Mutating an antibody Fv against a DUF1858 domain-containing protein

The target is a DUF1858 domain-containing protein from Desulfitobacterium: MVNINSLMKYGDVLKQYPQLKPLFRRLGIPVSGCGIYYLLDMTLDQLAQRYNLATETLLKVLQRGY

The starting Fv, with heavy chain (HC) and light chain (LC) each numbered sequentially: VH: QVQLVESGGGLIQPGGSLRLSCAVSGFTVSRYPMTWVRQAPGKGLEWVSVIYPRGNINYADSVVGRFTISRDNSKNTLYLQMNSLRAEDTAVYYCASNRDPDDDDLYFDYWGQGTLVTVSS VL: DIQMTQSPSTLSASVGDRVTITCRASQSVYFMLAWYQQKPGKAPKLLIYDADDLQSGVPSRFSGSGSGTEFTLTISSLQPDDFATYYCQQIDGSGRLTFGQGTKVDIK

Modelled complex:
Amino acid sequence: MVNINSLMKYGDVLKQYPQLKPLFRRLGIPVSGCGIYYLLDMTLDQLAQRYNLATETLLKVLQRGY
Amino acid sequence: QVQLVESGGGLIQPGGSLRLSCAVSGFTVSRYPMTWVRQAPGKGLEWVSVIYPRGNINYADSVVGRFTISRDNSKNTLYLQMNSLRAEDTAVYYCASNRDPDDDDLYFDYWGQGTLVTVSS
Amino acid sequence: DIQMTQSPSTLSASVGDRVTITCRASQSVYFMLAWYQQKPGKAPKLLIYDADDLQSGVPSRFSGSGSGTEFTLTISSLQPDDFATYYCQQIDGSGRLTFGQGTKVDIK
Repeated sequence: MVNINSLMKYGDVLKQYPQLKPLFRRLGIPVSGCGIYYLLDMTLDQLAQRYNLATETLLKVLQRGY
Repeated sequence: QVQLVESGGGLIQPGGSLRLSCAVSGFTVSRYPMTWVRQAPGKGLEWVSVIYPRGNINYADSVVGRFTISRDNSKNTLYLQMNSLRAEDTAVYYCASNRDPDDDDLYFDYWGQGTLVTVSS
Repeated sequence: DIQMTQSPSTLSASVGDRVTITCRASQSVYFMLAWYQQKPGKAPKLLIYDADDLQSGVPSRFSGSGSGTEFTLTISSLQPDDFATYYCQQIDGSGRLTFGQGTKVDIK
């Protein structure tokens, strides 16, 4: 069970939980390359908003994921 | 297994042109980011250019407008066309790649042995 | 471009010493930093990627740490094979790269 909340930054989540990268990829959210540079400081709440996801849905998918 | 071999270096006068080649074996040149990195004698590493699988390209400011990166998939070869050469372009030129298809971060785990370009009167 | 500054520029150490090399970025590069080893007359070799991940085949005496703007490469017990120049490297948000100026490690 991953221990995440909506205030954590995307960059910290990717580094701490690299096993979540496939889930982010499946949601259409970049996980590598220069394209993530501007996302790394977003909170998970802000990231969900940018990709038109409900924050609760995003957290539920990620927490089930591991 | 994986091998990158640069060629085409030599002595050229300022204002001249050279074309470098990087022959690739062990993977398909068009499926991974391919990069040129140079090193002036006794100096550090300097990134020059990258071509991505989809064909998008970046250049260092020091070479933009003078150098052109390209690839030929039928020969599995990366190229660097260098025009309007200057003394400061004198360097060993390496080709480099990252073979992880799920990760387009530019961390180079494969390098050639380099080819020397000397730009001198 | 993001400037990468390494320190020290050169150092001398004995076999068995713990060696620390630092790399400072002019702005945050998060964890997106690599370390390379280069021996005279040879191409660079990737040691560490993503700040602290050890590349396959690299001896475990090498380790990386840091995030944001300050990063460290550590050799826990220096070996004769570790005589080399070490470079840090980042990629920026525009897909451009910069290397540090290098740190030369001389074995006494």

All structures and binding effects described here are computed predictions, not measurements.

1. What does HC p.Pro33Ala / LC p.Asp92Ser, in CDR-H1 and CDR-L3, do to the starting design? The pair is predicted to destabilize the complex. It removes a rigid proline and a negative charge, but neither design settles reliably on the target, so contacts cannot explain the loss. The starting design remains the parent, the best design so far, on which the next candidate is built.

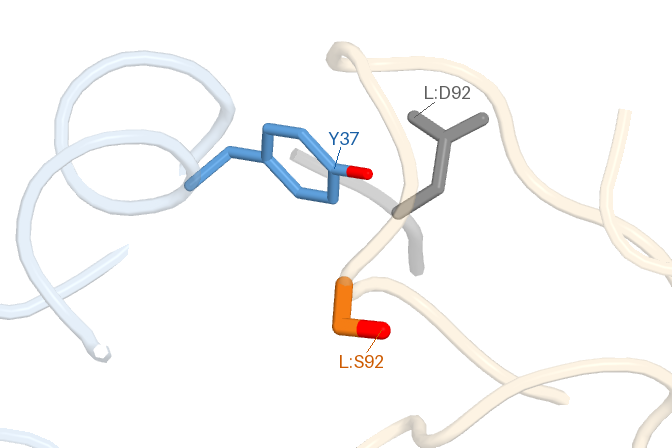
LC p.Asp92Ser near target Tyr37, with the old binder laid onto the new pose, the old side chain gray, the new one orange and target residues blue. In every panel, a dashed line is a polar contact in that particular model; the text goes by what most predictions agree on, which may be fewer bonds.

2. What follows from LC p.Gly93Ala in CDR-L3? This mutation is predicted to stabilize the complex. The glycine design has no dependable placement, whereas Ala93 rests against target Tyr37. The added methyl group probably gives the aromatic ring a nonpolar surface to meet, and it may also restrain the loop. This candidate becomes the parent.

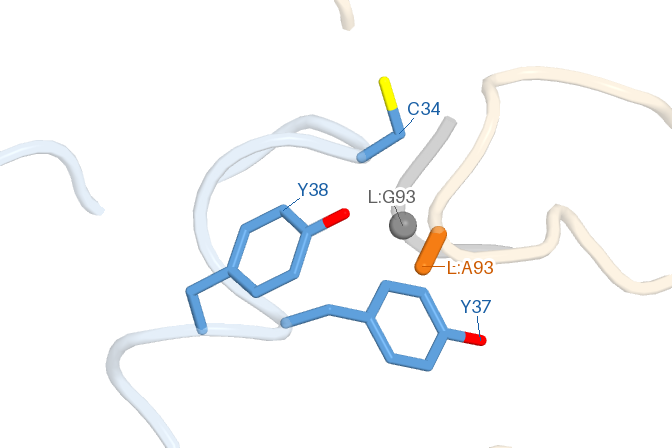
LC p.Gly93Ala with target Cys34, Tyr37 and Tyr38.

3. How does HC p.Asp104Glu / LC p.Phe31Trp, in CDR-H3 and CDR-L1, fare? Predicted stability is about the same. HC Asp104 only grazes target Gly33, while Glu104 makes a backbone hydrogen bond to target Ser32. LC Phe31 lies against target Gly11, Leu14, Lys15 and Leu40. Trp31 keeps Leu14 and Lys15, trades Leu40 for Ile36 and hydrogen-bonds to the Gly11 backbone, which a phenyl ring cannot do. The new bonds bring no net gain, and the parent stays.

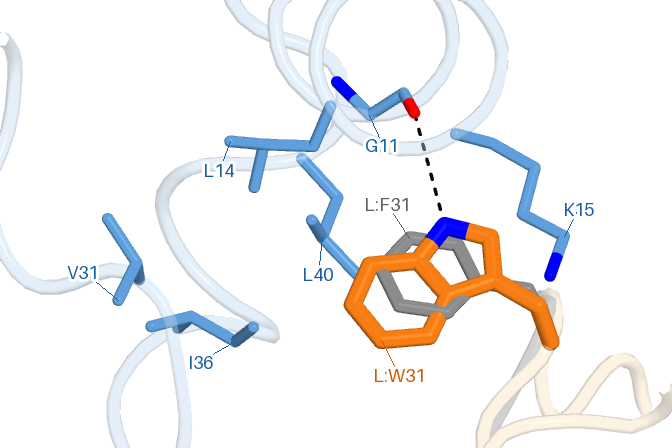
LC p.Phe31Trp with target Gly11, Leu14, Lys15, Ile36 and Leu40.

4. What is the effect of LC p.Ala93Val in CDR-L3? It is predicted to destabilize the complex greatly. Ala93 sits against target Tyr37, but with valine the Fv can no longer be placed with confidence. Valine branches right beside the backbone, which may crowd this spot or disfavor the loop's shape. The parent keeps alanine.

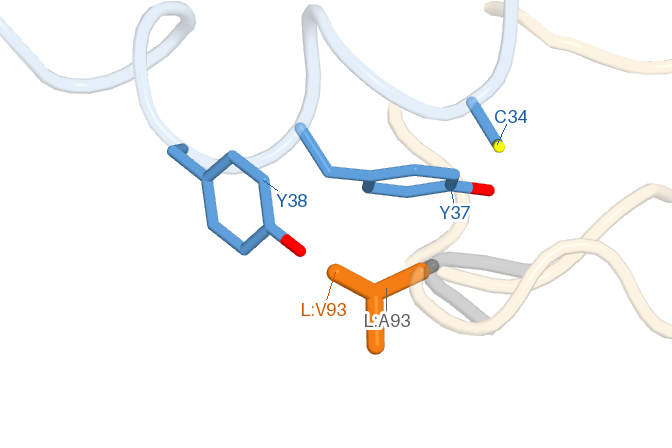
LC p.Ala93Val with target Cys34, Tyr37 and Tyr38.

5. What happens with HC p.Asp105Asn in CDR-H3? The predicted stability hardly moves. Asp105 brushes target Ser32 and Gly33, whereas Asn105, whose amide can donate a hydrogen bond, forms one with the Gly33 backbone. Elsewhere, LC Phe31 loses contact with target Leu14, and LC Asp50 loses its salt bridge to target Lys21. Gain and losses may cancel, and the parent is unchanged.

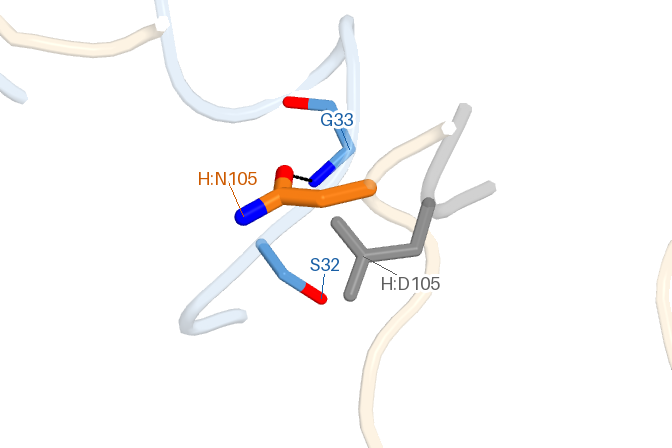
HC p.Asp105Asn with target Ser32 and Gly33.

6. What comes of HC p.Asp104Glu / p.Asp105Asn, side by side in CDR-H3? Together they are predicted to stabilize the complex. The two aspartates only skim the target loop at Ser32 and Gly33. Glu104 now makes a backbone hydrogen bond to Ser32, while Asn105 presses against Ser32 and bonds to the Gly33 backbone. Each mutation has appeared in a neutral candidate, so the benefit may depend on their engaging this loop together. Both pass into the new parent.

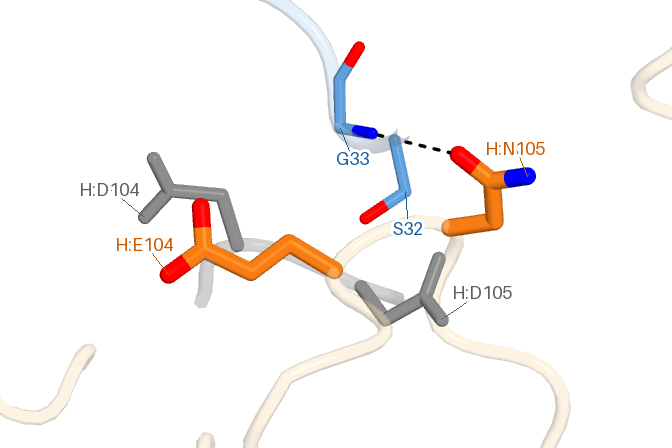
HC p.Asp104Glu / p.Asp105Asn with target Ser32 and Gly33.

7. What about HC p.Asp109Gly, farther along CDR-H3? The complex is predicted to be about as stable as before. Neither residue keeps up any contact with the target, which may be why removing the charged side chain matters little. The parent retains Asp109.

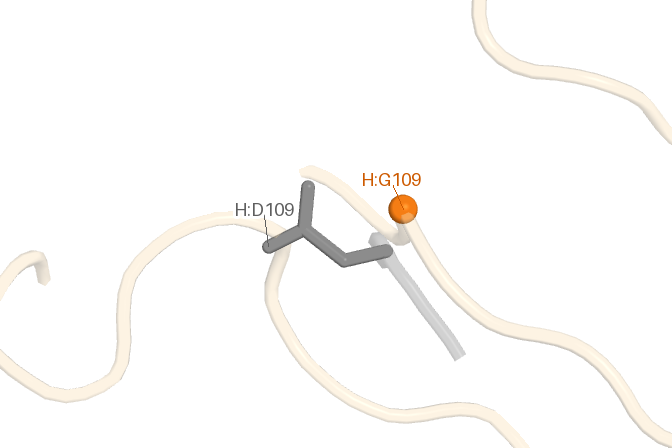
HC p.Asp109Gly, with no target residue close enough to draw.

8. Where does LC p.Asp50His / p.Ala93Arg, in CDR-L2 and CDR-L3, lead? A large destabilization is predicted. In the parent, Asp50 has a backbone hydrogen bond to target Lys15 and a salt bridge with target Lys21, and Ala93 meets target Tyr37. The candidate has no reliable binding position. Histidine removes a negative charge beside lysines, and arginine brings a positive one to an aromatic patch. Either could be responsible, and neither is kept.

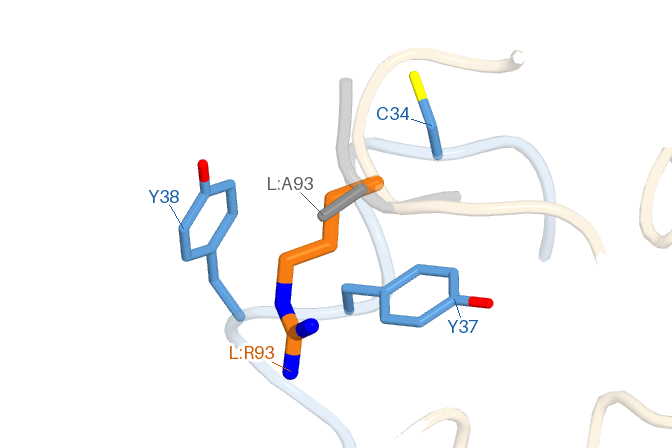
LC p.Ala93Arg with target Cys34, Tyr37 and Tyr38.

9. How does the complex respond to LC p.Met32Phe / p.Gly95Ser, in CDR-L1 and CDR-L3? These mutations are predicted to destabilize it severely. In the parent, Met32 nestles against target Ile36 and Tyr37, and Gly95 just reaches target Cys34. After the change, the Fv's placement becomes uncertain. A rigid ring may fit poorly where flexible methionine lay, or the loop may need glycine's freedom, but this pairing cannot separate the two. The parent stands.

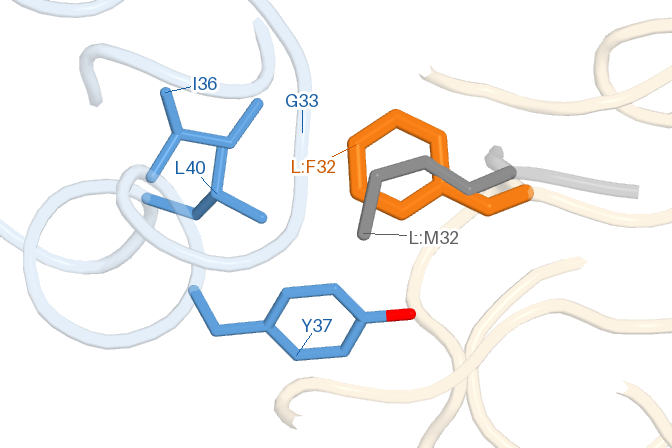
LC p.Met32Phe with target Gly33, Ile36, Tyr37 and Leu40.

10. What does LC p.Met32Ile / p.Ala93Tyr, in CDR-L1 and CDR-L3, bring? The combination is predicted to stabilize the complex. Ile32 preserves methionine's nonpolar contacts with target Ile36 and Tyr37. Tyr93 keeps alanine's contact with target Tyr37 and extends to Tyr38, a plausible aromatic match, although neither mutation is tested alone. Since tyrosine is accommodated, valine's earlier result more likely reflects branching than size. This candidate is the new parent.

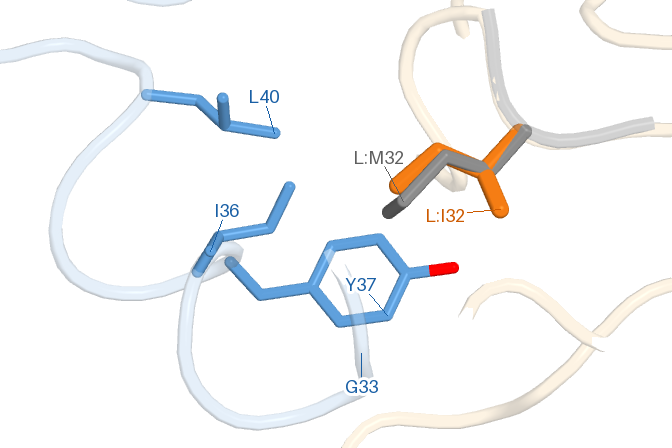
LC p.Met32Ile with target Gly33, Ile36, Tyr37 and Leu40.

11. What does LC p.Asp92Ser in CDR-L3 do on its own? The prediction is that it destabilizes the complex. Aspartate and serine both make only glancing contact with target Cys34 and Tyr37, so the contacts do not explain the difference. The result agrees with the first candidate, which also carried this mutation. Asp92 stays in the parent.

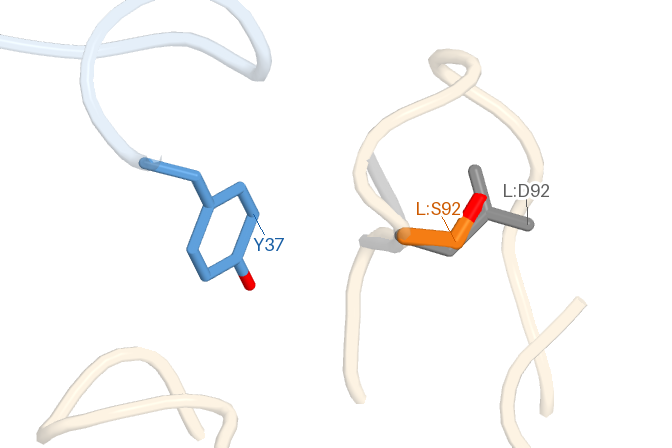
LC p.Asp92Ser with target Tyr37.

12. How does LC p.Ser28Arg in CDR-L1 turn out? It is predicted to destabilize the complex sharply. Ser28 is at the fringe of target Tyr37, while Arg28 forms a salt bridge with target Asp41. HC Asp102 also gains a backbone hydrogen bond to target Ser32. These contacts look favorable and leave the loss unexplained, showing that a new salt bridge need not improve a design. The parent keeps serine.

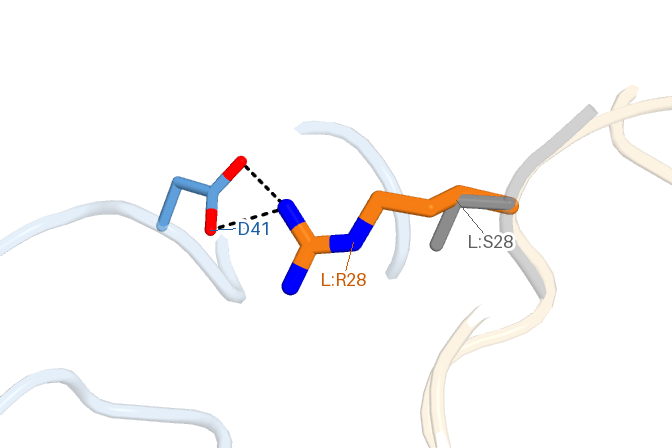
LC p.Ser28Arg with target Asp41.

13. What results from HC p.Glu104His in CDR-H3? The complex is predicted to be strongly destabilized. Glu104 makes a backbone hydrogen bond to target Ser32, while the histidine design finds no convincing fit. Both aspartate and glutamate allow a defined complex here, suggesting that the position prefers an acid or has trouble housing a ring. Glu104 is retained.

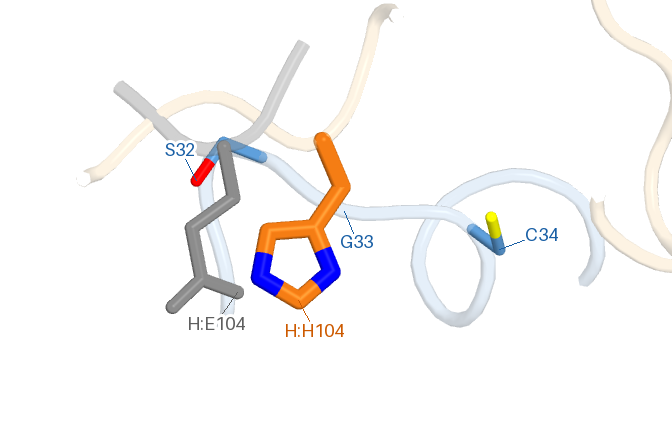
HC p.Glu104His with target Ser32, Gly33 and Cys34.

14. What does LC p.Phe31Trp in CDR-L1 do in the present parent? Here it is predicted to stabilize the complex. Phe31 now lies against target Gly11 and Lys15. Trp31 holds on to Lys15, reaches Leu14 and hydrogen-bonds to the Gly11 backbone, while HC Asp102 gains a backbone hydrogen bond to target Ser32. The larger ring and its NH donor seem to suit this helical surface. In the third candidate, which was neutral, tryptophan came with another mutation and replaced a phenylalanine with wider contacts, so it may have had less to add. Trp31 is carried into the parent.

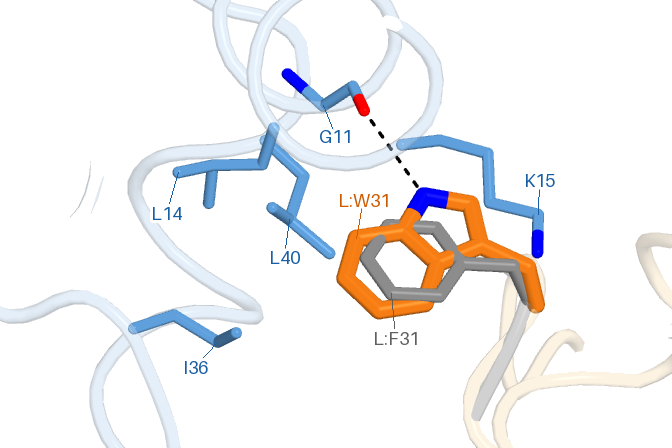
LC p.Phe31Trp with target Gly11, Leu14, Lys15, Ile36 and Leu40.

15. What is the consequence of HC p.Arg54Ser in CDR-H2? Predicted stability is essentially unchanged. Neither arginine nor serine has a lasting contact with the target, consistent with a position outside the interface. The parent keeps Arg54.

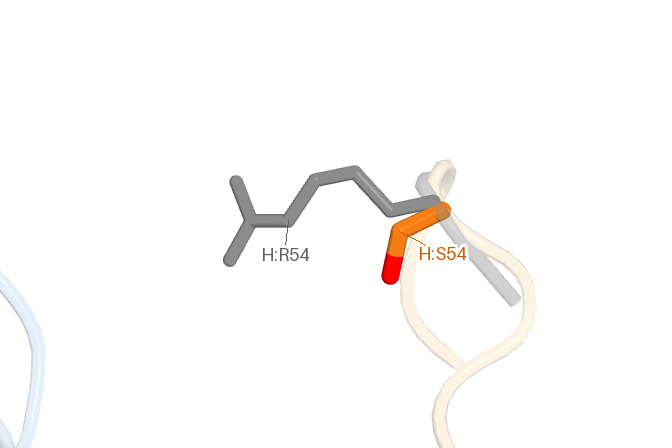
HC p.Arg54Ser, with no target residue near enough to show.

The best design overall is candidate 14, carrying HC p.Asp104Glu / p.Asp105Asn and LC p.Phe31Trp / p.Met32Ile / p.Gly93Tyr. Its complex is predicted to be far more stable than the starting one, with moderate confidence in the modelled interface.

Its sequence is: VH: QVQLVESGGGLIQPGGSLRLSCAVSGFTVSRYPMTWVRQAPGKGLEWVSVIYPRGNINYADSVVGRFTISRDNSKNTLYLQMNSLRAEDTAVYYCASNRDPDDENLYFDYWGQGTLVTVSS VL: DIQMTQSPSTLSASVGDRVTITCRASQSVYWILAWYQQKPGKAPKLLIYDADDLQSGVPSRFSGSGSGTEFTLTISSLQPDDFATYYCQQIDYSGRLTFGQGTKVDIK

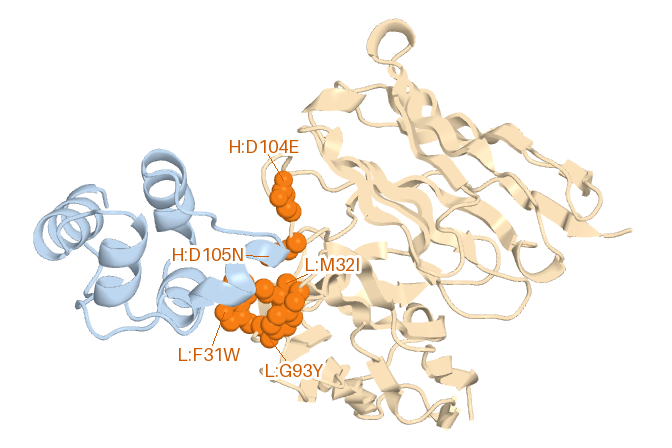
The whole final complex, with the target pale blue, the binder pale orange and side chains that differ from the start as orange spheres.

What does this target want from a binder? The predictions favor nonpolar and aromatic side chains around target Tyr37. LC Val29, Tyr30, Ile32 and Tyr93 all lie against it, and LC Ile91 adds a backbone hydrogen bond. Ile32 also covers target Ile36, Tyr93 reaches target Tyr38, and Tyr30 meets target Leu40 and hydrogen-bonds to target Asp41.

At target Gly11, Leu14 and Lys15, the predictions favor a large ring with a hydrogen-bond donor, LC Trp31. Acids surround Lys15, with LC Asp52 and Asp53 forming salt bridges and LC Asp50 a backbone hydrogen bond. The target loop at Ser32 and Gly33 takes polar partners, HC Asp102 and the pair Glu104 and Asn105. LC Asp92 is also favored despite its slight contact, whereas the mutations at HC 54 and 109 make little difference.

The predictions argue against LC Val93, Arg28 and Ser92, and against HC His104. They also disfavor LC His50 with Arg93, and LC Phe32 with Ser95, though only as pairs.